Mutating a minibinder against a CBS domain protein

Target, a CBS domain-containing protein from Actinomycetota: MNVKEVMTKDLITLEPDASILDAAQLMKKFNVGTILITQNDKLTGILTDRDIVLRLIAENIDCQDAKLKDFMSQSPVSVSSNEDIQFVADMMAEHQIKRLPIIENNKLVGIVTLGDLSMVAPEQAQEVLEQCSKPLRKDIAA

Starting binder, 89 residues: MSELEEELREKGVAVYLLERDGIYRVMLTFVPPEKEIPYEEYIEYLDEIEKIIKRNGGWDEFEDEEEAEEYAEELEEEVEEVLEKLENQ

Predicted structure:
């Protein structure tokens, strides 16, 4: 089963020069905790509501004046649109992530969520969920 | 993990060697870096790495594990050369 058949195309994105406040407002409007950052449809970064708390609020930085490009996480994990769903599941498990951006011709075209995976590959979705319940391998270091 | 593998992962890239049904797949992908870099430098880096990824169509398949391992090592060296050029300009 090709990932294009499973992925969600309703993307919530902002450009790198948009403000952190813009991101927070979209998170509130759509009830999501993650915003993907794109420039000319090219995925350049990712920002979470936890990032806003830790990188801005906790640092007393005004979200209205702060730009996404300066606070986003760089090099977000992604996969090609021509992959099969098993590979998507393997990457989600390996990186312990519940949302995986899908790229076609260097452009963001979709996202696969754990919910999407569970509808078509429930055994693989269970494995992803189990891996996501473990401490992050790179973030465990004291 | 080799010293080169660790260096690349710290800079936000990894070469994966995966096996399924007797086929070995090698792919270059982005991974979270240890440290973010200035945005303008990051965009150049992103553009150059994506050229390598696009050239291979995302991944290459092998029936022989040693061929896959050799290809993965060559790909890591190619990525390192690109990153060194970017750091020296």

The site had two parts. The binder's first two strands lay against a target helix bearing Gln86, Phe87, Glu94 and His95, with Glu83 nearby. The binder's following loop and second helix covered the target's loop from Met72 to Val77 and its strand residues Lys42 and Thr44.

All structures and binding outcomes here were predicted by computer rather than measured. Each design was made from, and compared with, the best one so far, called the template. Mutations always refer to the binder.

1. Tyr42Pro + Lys54Gln altered the second helix. Tyr42 had hydrogen-bonded to the backbone of target Thr44 and Ser75 and packed against both, as well as Met72 and Gln74, while Lys54 had touched target Asn106. The modelled interaction got far weaker, and no reliable pose emerged. Proline probably both emptied the tyrosine's niche and disturbed the helix, although the two mutations were not separated.

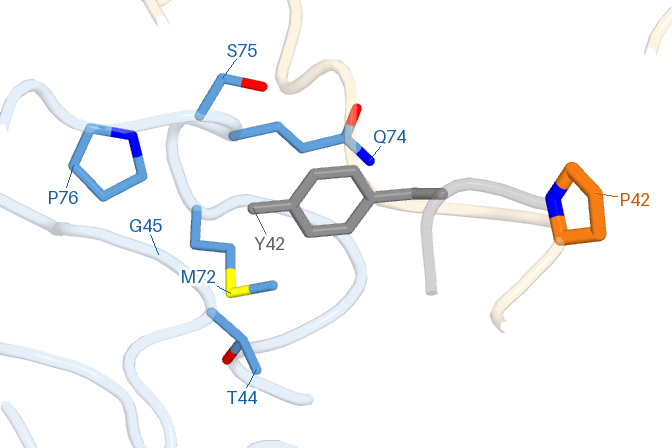
Tyr42Pro laid onto the template's pose near target Thr44, Met72 and Ser75, with the old side chain gray, the new one orange and target residues blue. Throughout, dashed lines are the polar contacts of just the one model drawn; the text counts only contacts that most of the models share.

2. Pro32Gln replaced a loop residue that had rested on target Val77. The design came out far behind in the prediction and could not be placed with confidence. Proline offers a small nonpolar surface and restricts the backbone, and flexible, polar glutamine may have sacrificed both advantages.

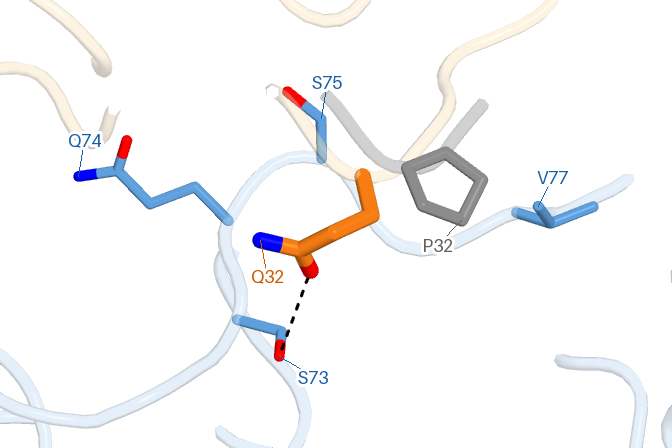
Pro32Gln beside target Gln74, Ser75 and Val77.

3. Arg9Trp + Tyr42Gln changed a first-helix residue with no steady target contact and the tyrosine bridging target Thr44 and Ser75. It ranked far worse, with no dependable pose. Glutamine can hydrogen-bond but lacks the ring's reach and surface, a plausible cause, though Trp9 may have contributed.

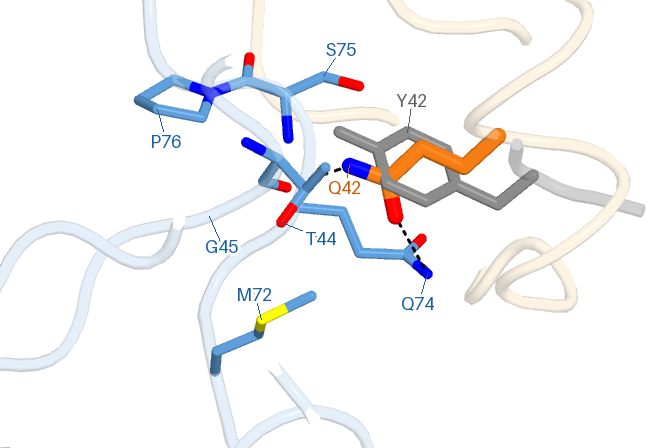
Tyr42Gln among target Thr44, Met72, Gln74 and Ser75.

4. Glu50Gly removed a second-helix side chain that had formed a salt bridge with target Lys42 and touched Asn106. The modelled interaction got weaker, and the pose became uncertain. Glycine's flexibility tends to destabilize helices, which may have mattered more than the lost charge pair.

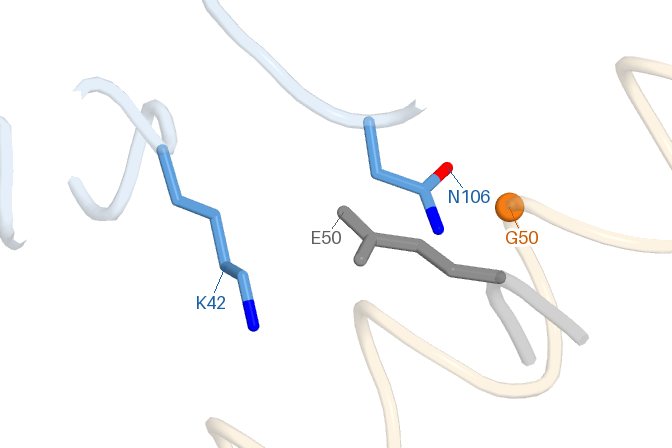
Glu50Gly near target Lys42 and Asn106.

5. In Arg25Gln + Glu36Asp, the second-strand arginine had formed a salt bridge with target Glu83, and the loop glutamate had lain against target Gln74. This pair ranked far worse. No convincing complex was obtained, so the cause could have been the neutralized bridge, the shorter loop side chain or both.

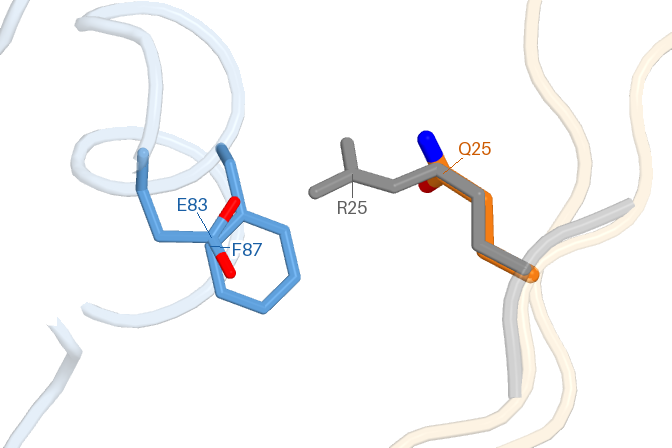
Arg25Gln overlaid on the template's pose, with target Glu83 and Phe87.

6. Ile37Gly changed a loop residue whose backbone had hydrogen-bonded to target Gln74. The prediction put it far behind, without a settled pose. Glycine can make the same backbone bond, so the isoleucine side chain probably helped hold the loop in a shape that presented it.

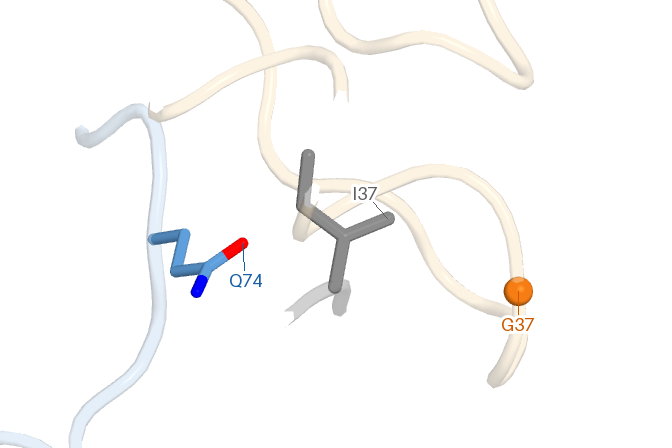
Ile37Gly set onto the template's pose beside target Gln74.

7. Glu10Tyr + Thr29Ala involved a first-helix residue lacking steady target contact and a second-strand residue that had only grazed target Ser78 and Met91. The modelled interaction became much weaker, and its geometry was unreliable. Such sparse contacts did not explain the loss, though alanine generally suits strands less well than threonine.

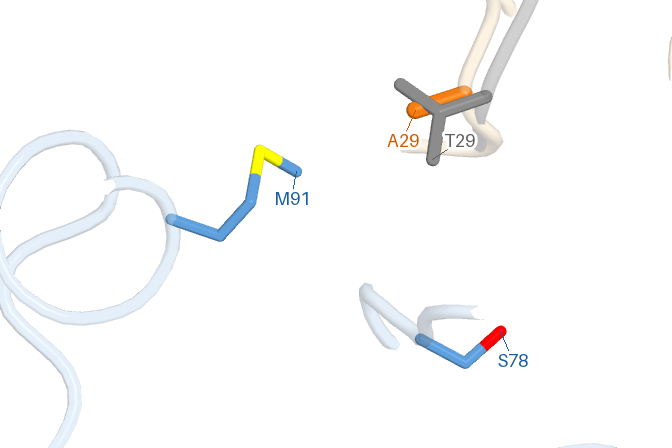
Thr29Ala near target Ser78 and Met91.

8. Leu18Trp + Arg25Ile + Tyr39Leu spanned both parts of the site. Leu18 had touched target Phe87, Arg25 had paired with target Glu83, and Tyr39 had packed against target Pro16, Lys69 and Met72 while hydrogen-bonding to target Gln39. The design ranked far worse and had no trustworthy pose. Crowding by tryptophan, the missing salt bridge and the lost aromatic ring were all possible causes.

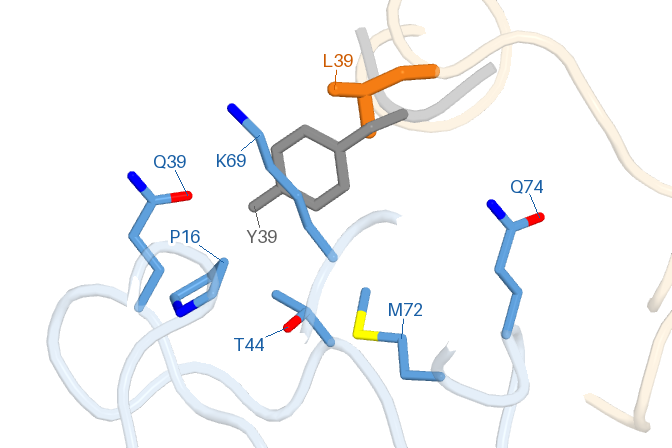
Tyr39Leu superimposed on the template's pose, with target Pro16, Gln39, Lys69 and Met72.

9. Ile37Thr returned to the residue whose backbone had bonded to target Gln74. It came out behind in the prediction, again with uncertain placement. The loss was smaller than with glycine, suggesting that threonine's branched side chain preserved some of isoleucine's hold on the loop.

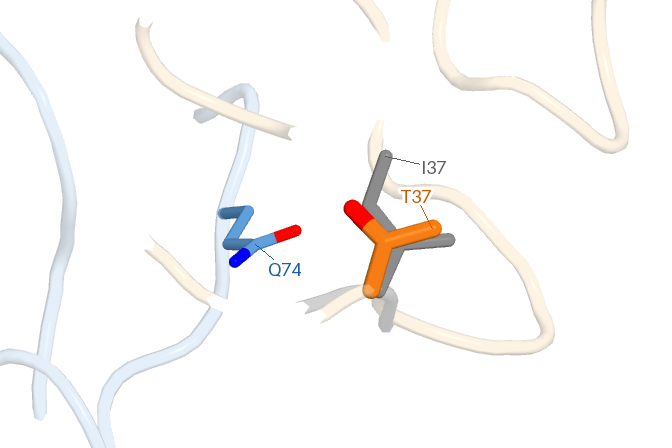
Ile37Thr next to target Gln74.

10. Leu46Asp exchanged a second-helix residue that had lain against target Lys42 and Thr44. The modelled interaction weakened greatly, leaving no clear pose. Despite the nearby lysine, a short, charged side chain was probably costly to shield from water here, and aspartate is also a poor helix former.

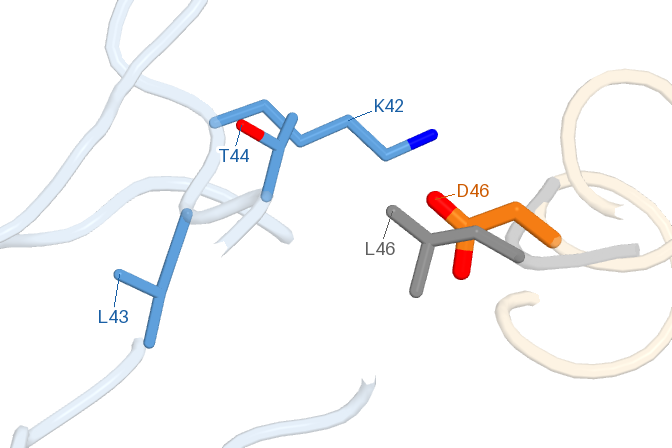
Leu46Asp laid onto the template's pose by target Lys42, Leu43 and Thr44.

11. Glu6Ile changed a first-helix residue that had made no lasting contact with the target. The design ranked better and became the template. Ile6 made no steady contact either, but binder Met27 gained packing against target Glu83. Any benefit was presumably indirect, and the contacts did not reveal its mechanism.

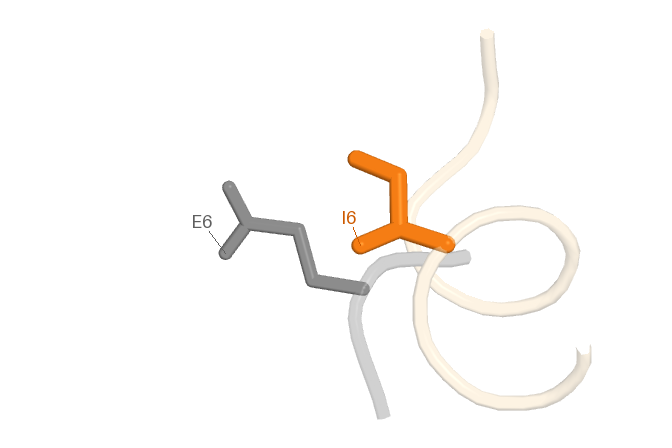
Glu6Ile, with no target residue close enough to be drawn.

12. Glu36Arg + Leu46Gln came next. In this template, Glu36 had touched target Ser73 and Gln74 and hydrogen-bonded to the latter's backbone, while Leu46 had rested on target Thr44. The modelled interaction got stronger, and both mutations were carried forward. Arg36 hydrogen-bonded to the backbone of target Lys69, Asp70, Phe71 and Met72 and packed against Asp70 and Phe71, despite the like charge of target Arg55 nearby. Gln46 only brushed the target. Elsewhere, binder Gly12 gained a backbone hydrogen bond to target Ser75, and Arg25 settled against target Phe87. Binder Tyr16 traded its Met91 packing and Glu94 hydrogen bond for packing on target His95, and Arg9 lost a salt bridge to target Glu94. Arginine's long reach and ability to donate hydrogen bonds to backbone carbonyls offered a likely explanation, but neither mutation was tested alone.

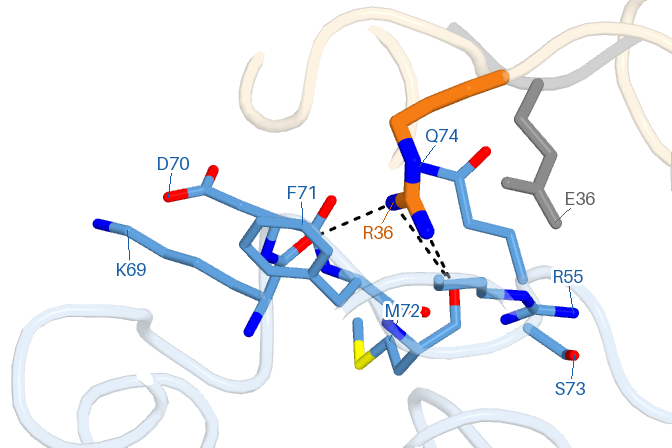
Glu36Arg with target Arg55 and the stretch from Lys69 to Gln74.

13. Phe30Tyr added a hydroxyl to a second-strand ring that had leaned on target Ser75. The design came out about level in the prediction, so the template kept Phe30. Tyr30 made the same contact, suggesting that the hydroxyl added little. Binder Glu50 gained a hydrogen bond to target Asn106, and binder Trp59 met target Glu83 and Phe87, without evident benefit.

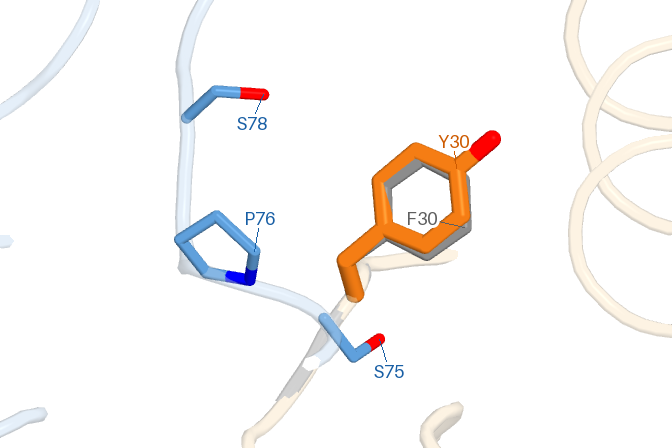
Phe30Tyr beside target Ser75, Pro76 and Ser78.

14. Arg9Leu + Gly12Gln + Arg25Met altered a helix, a loop and a strand. Arg9 had skimmed target Ile140, the Gly12 backbone had bonded to target Ser75, and Arg25 had engaged target Glu83 and Phe87. The result ranked far worse and lacked a credible pose. Methionine could not retain the salt bridge, and glutamine may have strained a turn suited to glycine, but the individual effects remained unresolved.

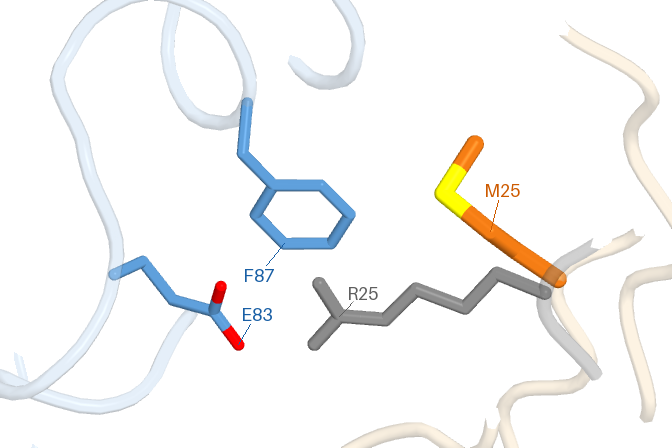
Arg25Met placed on the template's pose near target Glu83 and Phe87.

15. Met27Tyr replaced a second-strand residue nestled against target Phe87 and Met91. It came out ahead in the prediction and became the template. Tyr27 kept that packing and hydrogen-bonded to target His95, while binder Val31 gained a backbone-to-backbone hydrogen bond with target Ser75. An aromatic ring with a polar tip apparently suited this hydrophobic patch and its polar edge.

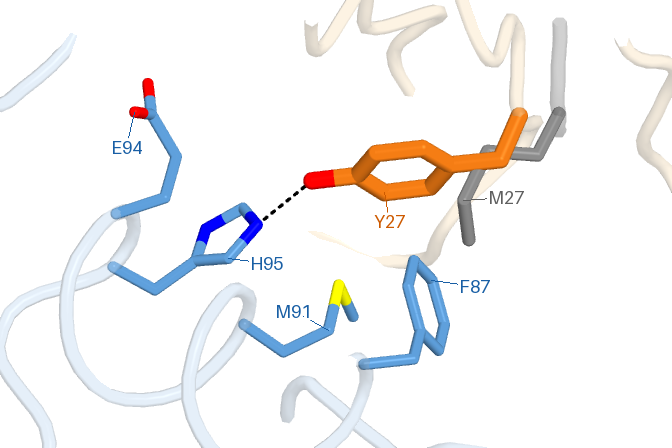
Met27Tyr among target Phe87, Met91, Glu94 and His95.

16. Tyr16Glu + Glu34Asp + Glu50Ala changed the first strand, the loop and the second helix. Tyr16 had lain against target Glu94 and His95, Glu34 had had no steady partner on the target, and Glu50 had packed and formed a salt bridge with target Lys42. The modelled interaction got stronger, and all three were kept. Glu16 hydrogen-bonded to target His95 as Tyr27 lost that bond, and Leu18 gained packing on target Phe87. Asp34 had no steady contact, and Ala50 scarcely reached target Asn106. No single mutation could be credited, but the Glu50 bridge appeared dispensable here, consistent with helix-favoring alanine being tolerated where glycine had not been.

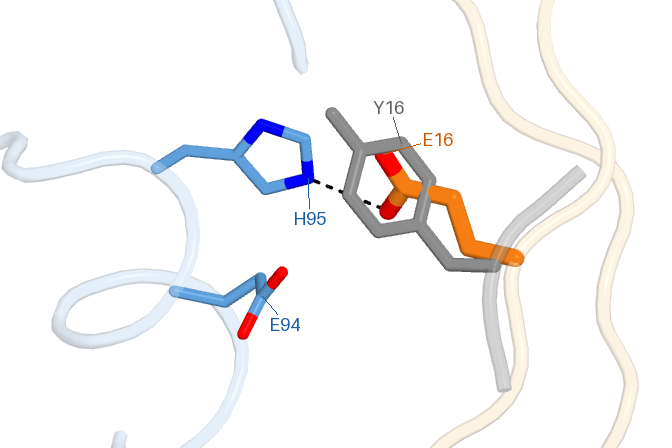
Tyr16Glu beside target Glu94 and His95.

Design 16 was the best overall and ranked far better than the start in the prediction. It carried Glu6Ile + Tyr16Glu + Met27Tyr + Glu34Asp + Glu36Arg + Leu46Gln + Glu50Ala, and its interface was modelled with confidence.

Final binder: MSELEIELREKGVAVELLERDGIYRVYLTFVPPDKRIPYEEYIEYQDEIAKIIKRNGGWDEFEDEEEAEEYAEELEEEVEEVLEKLENQ

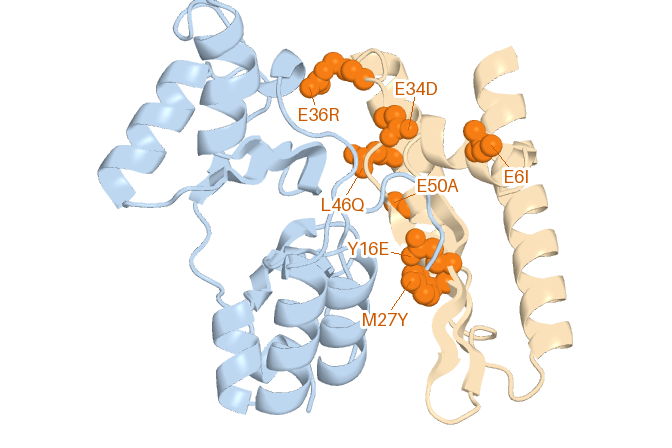
The whole final complex, with the target pale blue, the binder pale orange and side chains that differ from the start as orange spheres.

Against the target's helix, the predictions favored a hydrophobic center with polar partners around it. Binder Leu18 and Tyr27 covered target Phe87, with Tyr27 also reaching Met91. Around them, binder Arg20 and Arg25 paired with target Asp90 and Glu83, respectively, and binder Glu16 bonded to target His95.

Across the rest of the site, they favored hydrogen bonds to the target's backbone, supplied by a long donor, arginine, at binder position 36 and by tyrosine at 42. Binder Tyr39 added aromatic packing, Asp47 paired with target Lys42, and Pro32 and Ile37 probably shaped the loop that met target Gln74 and Ser75. The predictions disfavored loosening that loop, glycine at 50 and aspartate at 46, although neutral glutamine was accepted at the latter. Every design that replaced binder Arg25, Tyr39 or Tyr42 also fell far behind, always alongside other mutations, so the predictions supported keeping them without establishing each one's share.